# Mutating a Minibinder Against Peroxiredoxin

The target is peroxiredoxin, and the binder is a 74-residue minibinder.

Target sequence: MHFVSPRQLLASNTMTDRNLADLEAKGHDGGQRGWTELSAGQAVVFVFVKVGCPCNVEFEPFFRRVEQLYRGSVRFAAVIDGTVEEAFEYADEMKVPYPVLADPECTLIRRFGVENGGYVVLLTRDGTVNGFWPGCSADGLRDLGRRIARLVMIEERPLDISGMPGPLITGCPFAL
Starting binder sequence: MKELLEKAKKGEVTFNDVSDFFDGFRGKPKEKYSKEELKELAEAFEKNVFKKLLKGKSEKYFKRLFNKIIKKVQ

This is the structural model for those sequences.
């Protein structure tokens, strides 16, 4: 794991010009999933997962705390750089309660412009980037929760940050 | 394969080393490995990845991933 540099953060900001409201991918159940179904007219948080990275096991419980606080107010999905079978195995192991999209060629990962597992991207209901977090940290997950609350016009909910990393820790790089 | 084994000897296997190992076998590998090489690799994974890095967490999941690689290169 490594720290994200200021230049990596600046390069990530260029992805705010992207609109992803035409995305499609197979979910971990094998069914084709598109933006309309994934979003159901709401904003969507995407979490990026690298097959075989132990860091995903470390980060998942922390992200789940945010998901539990805001499920119903926004939608959630994961993107994994694996096959449908690999997406299913991850979802089953981690008990992921939202779609895990298979992206074995990293086509969707490249469209998002994300570099590593542990990346989180918040899209507006119209499919434009509202915010991005290159990895996991207590401050990053707090900021994610604040942006969700602001975007959907609810009060920010208190986040249990116990055990979360202080410094930003990225997951393993995708093979792009 | 050699990089993971070298780091295992030093007790220095990281999350990125594991990810790089799996990346090296995506698609259809060109080479096959001997039963002796695969045994050495399996022992390194057990000690350094499943028991040490993961501390037993999600062991079945990661063993499944590993075994798929072993089948490809056997």
């Amino acid at each position: 794991m490594h720290f994200v540099s200021p230049r990596q953060l600046l390069a990530s900001n260029t992805m705010t010009d992207r609109n992803l409201a035409d995305l499609e991918a197979k979910g971990h159940d094998g069914g084709q999933r598109g933006w309309t179904e994934l979003s159901a007219g709401q904003a969507v948080v995407f979490v990026f997962v690298k097959v075989g990275c132990p860091c995903n096991v470390e980060f998942e419980p922390f992200f789940r705390r945010v998901e539990q606080l805001y499920r119903g107010s926004v939608r959630f999905a994961a993107v994994i750089d694996g096959t449908v079978e690999e997406a299913f195995e991850y979802a089953d192991e981690m008990k992921v309660p939202y779609p895990v999209l298979a992206d074995p060629e990293c086509t969707l990962i490249r469209r998002f412009g994300v570099e590593n597992g542990g990346y989180v991207v918040l899209l507006t209901r119209d499919g434009t980037v509202n915010g991005f977090w290159p990895g996991c940290s207590a401050d990053g997950l707090r900021d994610l929760g604040r942006r969700i609350a602001r975007l959907v016009m609810i009060e920010e909910r208190p986040l249990d940050i116990s055990g979360m990393p202080g410094p930003l820790i990225t997951g393993c790089p995708f093979a792009l | 394969m050699k990089e993971l084994l070298e780091k295992a000897k030093k007790g220095e296997v990281t999350f990125n080393d594991v990810s790089d190992f799996f990346d090296g076998f995506r698609g259809k590998p060109k080479e096959k490995y001997s039963k002796e090489e695969l045994k050495e690799l399996a022992e390194a994974f057990e000690k350094n990845v499943f028991k040490k890095l993961l501390k037993g967490k999600s062991e079945k999941y990661f063993k499944r991933l590993f075994n798929k690689i072993i089948k490809k290169v056997q």

All the structures and binding outcomes below are computed predictions, not laboratory measurements.

1. The first variant carries one mutation, F62T, in helix 4 of the binder. Relative to the working design, here the starting binder, predicted binding deteriorates. F62 is a large aromatic residue that lies against the target's G52, C53, P54 and V57. Threonine is smaller and partly polar, so it probably offers less nonpolar surface to this patch. The model does not place T62 reliably, so its own contacts cannot be read. The starting binder remains the working design.

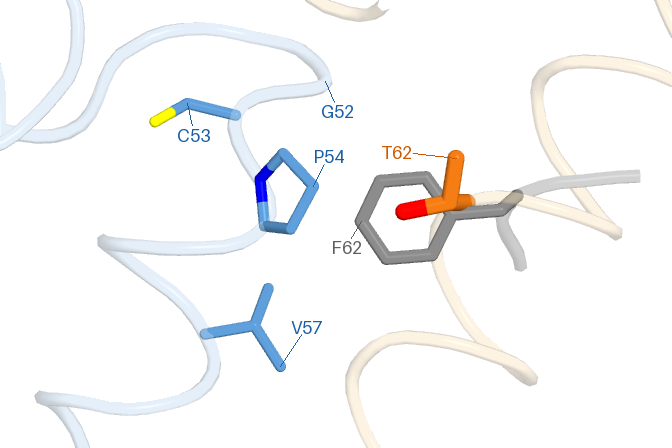
Close-up of F62T, with the old side chain in gray, the new one in orange and the target's G52, C53, P54 and V57 in blue. These views use one predicted model apiece and draw its polar contacts as dashes; the text follows the consensus of the predictions, so the two can differ.

2. The next variant is F22R/L65M, which pairs a mutation in helix 2 with one in helix 4. There is reason to expect that it makes binding to the target much weaker. In the working design, the binder's F22 sits against the target's G52, while L65 only grazes V51, G52 and E89. Arginine replaces an uncharged aromatic ring with a long, charged chain, which is probably a poor substitute in a packing role. Neither new side chain has a dependable modelled position, and because the two mutations arrive together, the loss cannot be assigned to one of them. The working design stays as it was.

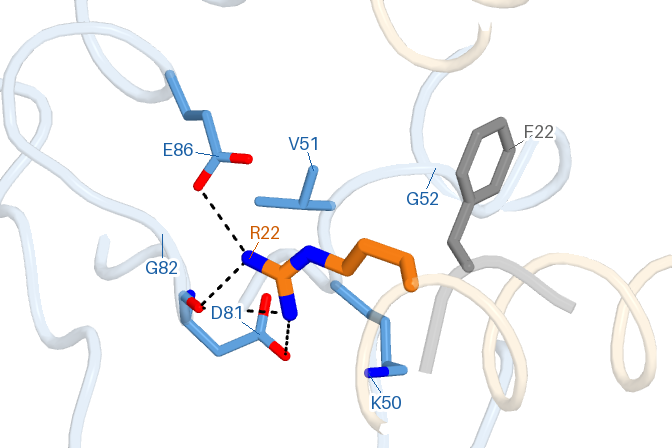
Close-up of F22R, with the target's K50, V51, G52, D81, G82 and E86.

3. K57P/K68V changes a loop residue and a helix 4 residue of the binder. The predicted outcome is a large loss of binding to the target. K68 forms salt bridges with two acidic target residues, E85 and E89, whereas K57 makes only marginal contact with V57 and E58. Valine has no charge, so it cannot form those salt bridges, and this likely contributes to the loss. The proline at 57 may matter too, since the pair was never separated and the variant's pose is uncertain. The starting binder is still the working design.

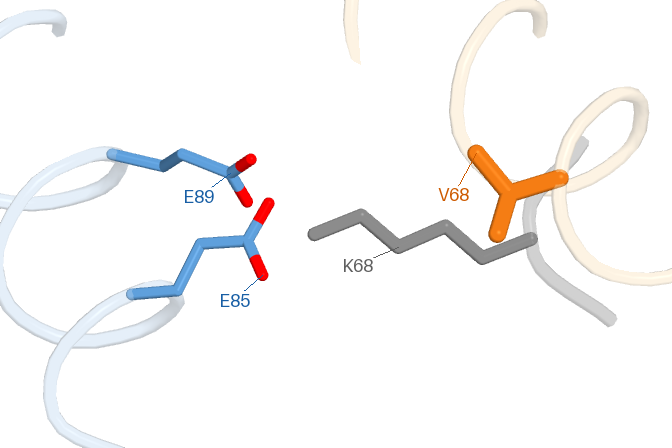
Close-up of K68V, with the variant laid onto the earlier design's pose and the target's E85 and E89 drawn.

4. F15S/N16I/F25M places three mutations in helix 2. Relative to the working design, predicted binding improves. F15 packs against the target's P54, C55 and E58; the much smaller S15 keeps only P54. I16, like N16 before it, lies at the edge of C172 and P173, and position 25 has no steady target contact in either version. Elsewhere, the binder's K28 gains hydrogen bonds to the backbone of D81 and P104, and Y61 gains one to the backbone of G52. L54 loses its contact with P54, and S58 loses its packing and hydrogen bond with E93. The new polar contacts may help, but the three mutations cannot be ranked against one another. All three are carried forward in the new working design.

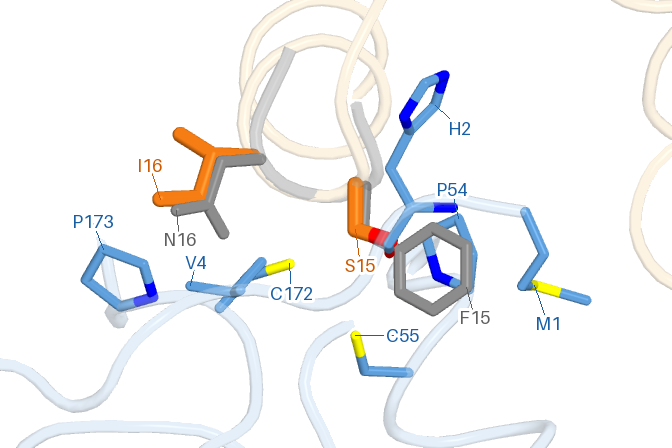
Close-up of F15S and N16I, with the target's M1, H2, V4, P54, C55, C172 and P173.

5. L65E is a single mutation in helix 4. There is reason to expect that it makes binding to the target much weaker. In the working design, the binder's L65 packs against the target's V51. Glutamate replaces this nonpolar side chain with a negatively charged one, which is probably unsuited to a nonpolar neighbor such as valine. The position of E65 is too uncertain in the model to show what it touches instead. Since nothing else changes, the predicted loss belongs to this mutation, and the working design is kept.

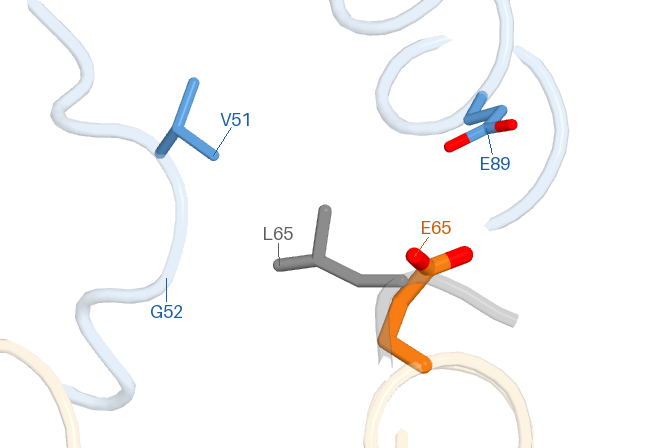
Close-up of L65E, with the target's V51, G52 and E89.

6. V18Y/F22L/F62W alters three residues that face the target, two in helix 2 and one in helix 4. The predicted outcome is a loss of binding to the target. Several contacts look respectable: Y18 keeps P54 and adds a hydrogen bond to the backbone of G52, L22 reaches K50 as well as G52, and W62 still covers G52, P54 and V57. S19 also gains contacts with K50 and P173. On the other side of the ledger, W62 gives up C53, S15 loses P54, and Y61 loses its hydrogen bond to the backbone of G52. These contacts do not settle why the variant falls short, and no single mutation can be blamed. The working design does not change.

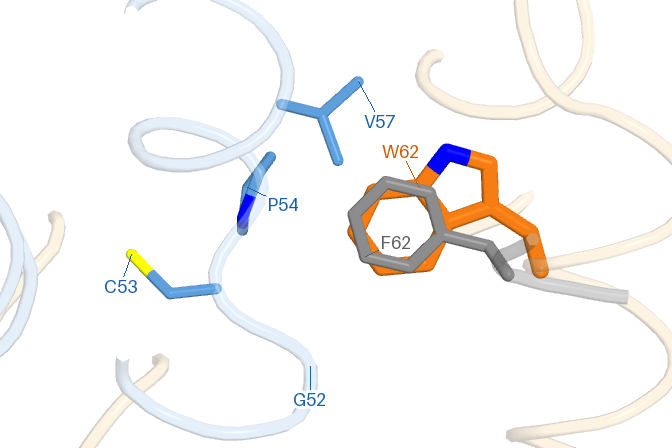
Close-up of F62W, with the target's G52, C53, P54 and V57.

7. S58G is a single mutation in the loop before helix 4. Relative to the working design, predicted binding improves by a large margin. S58 packs against the target's V57, while G58, with no side chain beyond hydrogen, merely skims V57 and M94. The benefit therefore does not come from stronger contact at position 58 itself. Around it, the binder's I16 now packs on P173, K57 on E58, and Y61 on G52, while K68 gives up some packing on E85. One inference is that the smaller residue lets its neighbors settle better, though the contacts cannot prove it. S58G joins the working design.

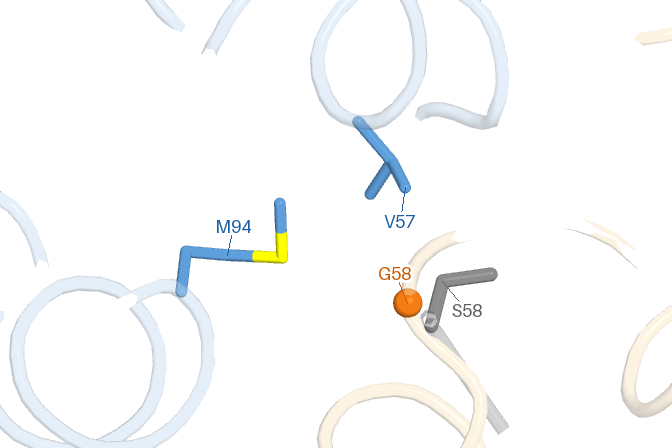
Close-up of S58G, with the target's V57 and M94.

8. K51P is a single mutation in helix 3, at a position with no steady target contact before or after. There is reason to expect that it makes binding to the target weaker. Any effect must be indirect. The binder's L54 gains P54 and V57, and F62 gains C53, but I16 loses P173 and K28 loses its hydrogen bond to the backbone of P104. The contacts thus shift in both directions and do not clearly explain the result. The working design keeps K51.

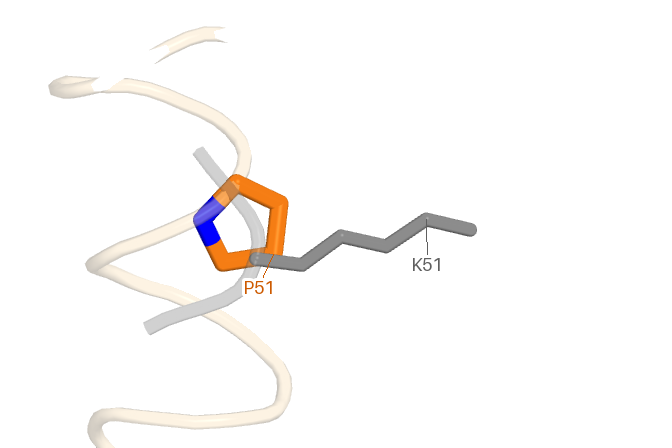
Close-up of K51P, with the old binder laid onto the new pose and no target residue close enough to be drawn.

9. S15I/Y61L/K68A combines one mutation in helix 2 with two in helix 4. The predicted outcome is a large loss of binding to the target. I15 still packs on P54, as S15 does. Y61, by contrast, touches G52, V57, E89, Y90 and E93 and hydrogen-bonds to the backbone of G52; L61 keeps only Y90 and E93 and adds M94. K68 forms salt bridges with E85 and E89, and A68 just brushes E85. Leucine and alanine side chains can form neither the hydrogen bond nor the salt bridges, a likely part of the loss, though the three mutations are not separated. The working design is retained.

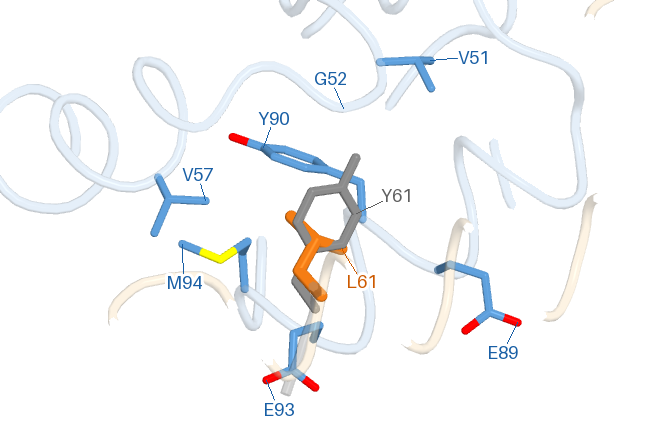
Close-up of Y61L, with the target's V51, G52, V57, E89, Y90, E93 and M94.

10. F22Y is a single mutation in helix 2 that adds one hydroxyl group to the ring. Relative to the working design, predicted binding deteriorates sharply. Locally the contacts seem richer: F22 packs on G52, while Y22 packs on V51 and G52 and hydrogen-bonds to the target's E86. Yet I16 loses P173, K28 loses its hydrogen bond to the backbone of P104, and K57 loses E58. The added polar group may be costly here, but the contacts alone do not demonstrate that. A new hydrogen bond does not guarantee a better prediction. F22 stays in the working design.

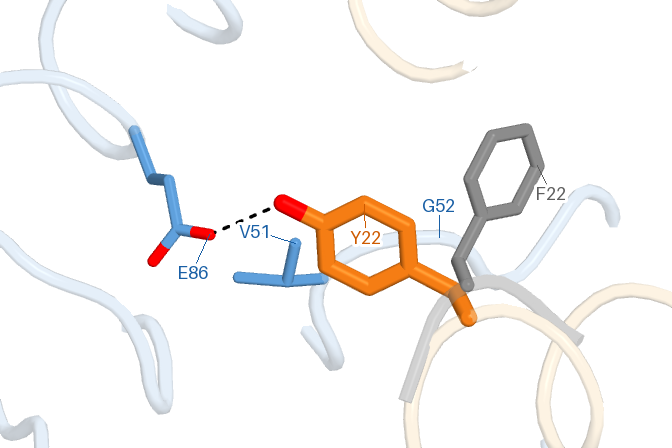
Close-up of F22Y, with the target's V51, G52 and E86.

11. G24V is a single mutation in helix 2, at a position that has no steady contact with the target in either version. There is reason to expect that it makes binding to the target neither stronger nor weaker. The one recorded shift is that the binder's K57 no longer packs on E58. An almost neutral result is plausible for a residue that does not face the target. The mutation is not carried forward.

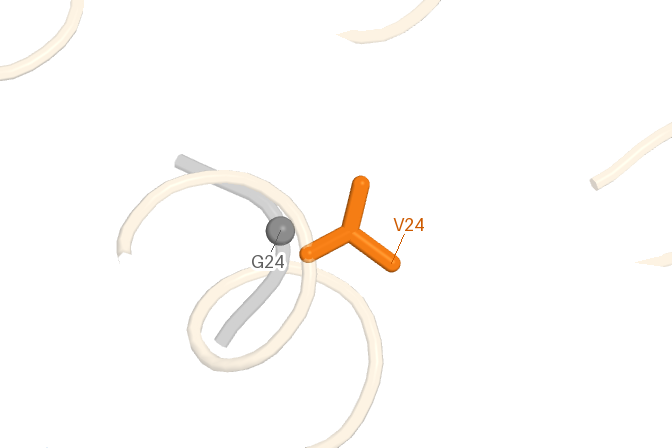
Close-up of G24V, with no target residue close enough to be drawn.

12. S19Q/K28L/R64Y spans helix 2, a loop and helix 4. The predicted outcome is a loss of binding to the target. Q19 keeps the S19 contact with C172. L28 loses the hydrogen bond that K28 makes to the backbone of P104. R64 forms salt bridges with the target's D92 and E93 and packs on E89 and E93; Y64 instead packs on E85, E86 and E89, with a hydrogen bond to E85. Giving up a positive charge beside these acidic residues probably hurts, but the shares of the three mutations remain unknown. The working design stands.

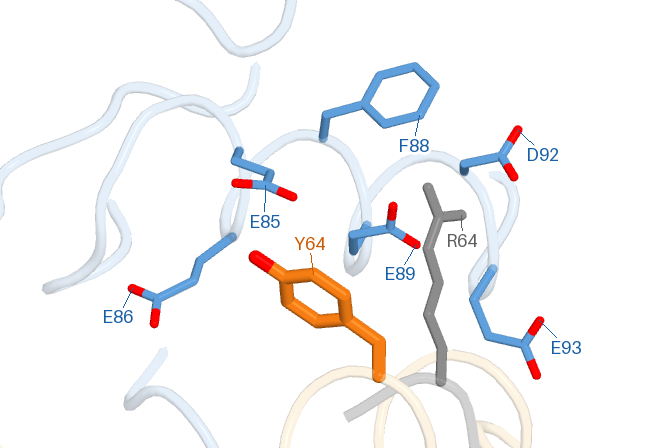
Close-up of R64Y, with the target's E85, E86, F88, E89, D92 and E93.

13. V18F/F22N/L65F changes two residues in helix 2 and one in helix 4. Relative to the working design, predicted binding deteriorates sharply. F18 keeps P54 and adds G52, and F65 packs firmly on V51 and G52, where L65 only skirted G52 and E89. N22, however, trades the packing of F22 on G52 for a hydrogen bond to the backbone of V51. Replacing an aromatic ring with a small polar side chain is a plausible source of trouble, although the larger residues at 18 and 65 could also contribute. The working design is unchanged.

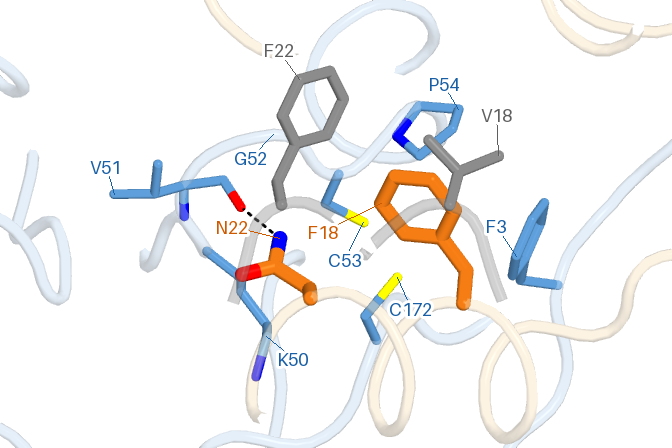
Close-up of V18F and F22N, with the target's F3, K50, V51, G52, C53, P54 and C172.

14. L53F/R64A/L65A places one mutation in helix 3 and two in helix 4. There is reason to expect that it makes binding to the target much weaker. L53 packs on P54, but F53 has no steady target contact. A64 has none either, so the salt bridges from R64 to D92 and E93 disappear, and A65 touches only the fringe of E89. Alanine is small and uncharged, so it cannot replace arginine's charge pairing, a probable contributor to the loss. The separate effects remain unresolved, and the working design is kept.

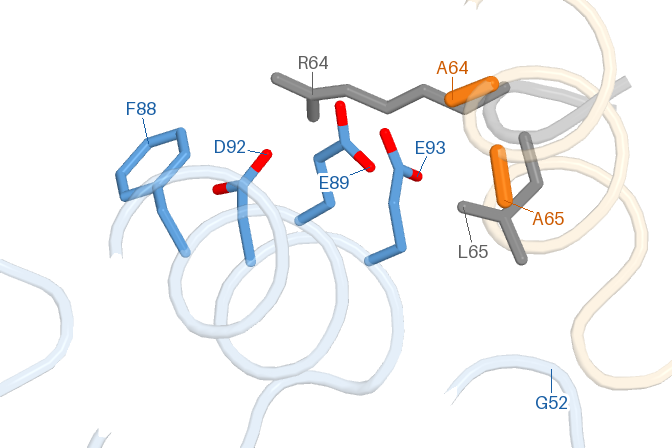
Close-up of R64A and L65A, with the target's G52, F88, E89, D92 and E93.

15. G24V/K51P joins two mutations already seen singly, one in helix 2 and one in helix 3. The predicted outcome is a gain in binding to the target. Neither position has a steady target contact before or after, so the contacts offer no direct explanation. Alone, G24V is nearly neutral and K51P is predicted to weaken binding, so the gain belongs to the combination rather than to either mutation by itself. Both are carried forward.

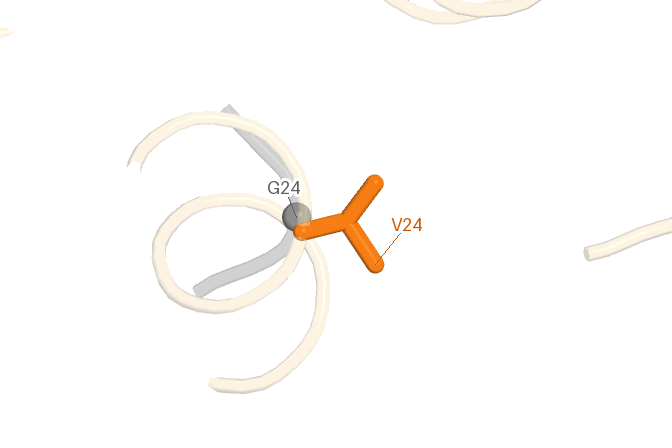
Close-up of G24V, with no target residue close enough to be drawn.

The best design overall is therefore this last variant, which carries F15S, N16I, F25M, S58G, G24V and K51P. Its predicted binding is far stronger than that of the starting binder.

Final binder sequence: MKELLEKAKKGEVTSIDVSDFFDVMRGKPKEKYSKEELKELAEAFEKNVFPKLLKGKGEKYFKRLFNKIIKKVQ

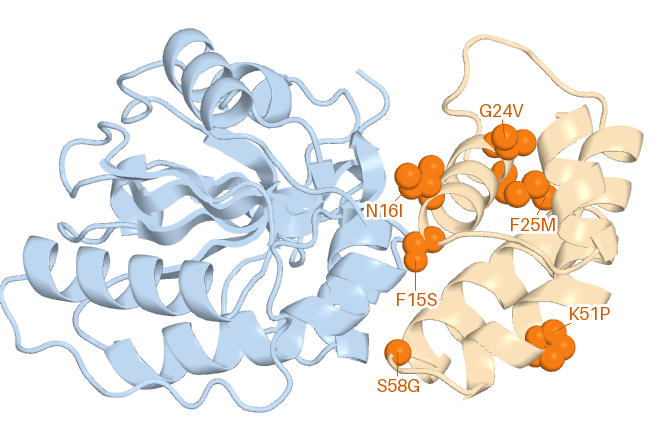
The whole final complex, with the target in pale blue, the binder in pale orange and the side chains that differ from the start shown as orange spheres.

**What this target wants from a binder**

The predictions favor a nonpolar center with positive charge beside it. At the center, binder residues F22 and F62 meet the target around G52, P54 and V57. Phenylalanine is favored at both: F22Y and F62T are each predicted to weaken binding alone, while the other replacements at these positions fail only in company. L65 should stay nonpolar, since L65E alone is predicted to cost a great deal; methionine, phenylalanine and alanine there were tried only within losing combinations.

Along the target's acidic helix, the predictions favor positive side chains at 64 and 68, facing E85, E89, D92 and E93. Y61 appears useful for both its ring and its hydrogen bond. Support for all three is less certain, because every replacement came with other mutations.

A small residue suits position 58, where glycine is clearly favored over serine. At 15 and 16, serine and isoleucine belong to an improving set, but their separate value is unknown. What to avoid, on these predictions, is negative charge at 65, polar additions at 22 and loss of positive charge near the acidic helix. Positions away from the target still deserve testing in pairs, as 24 and 51 show.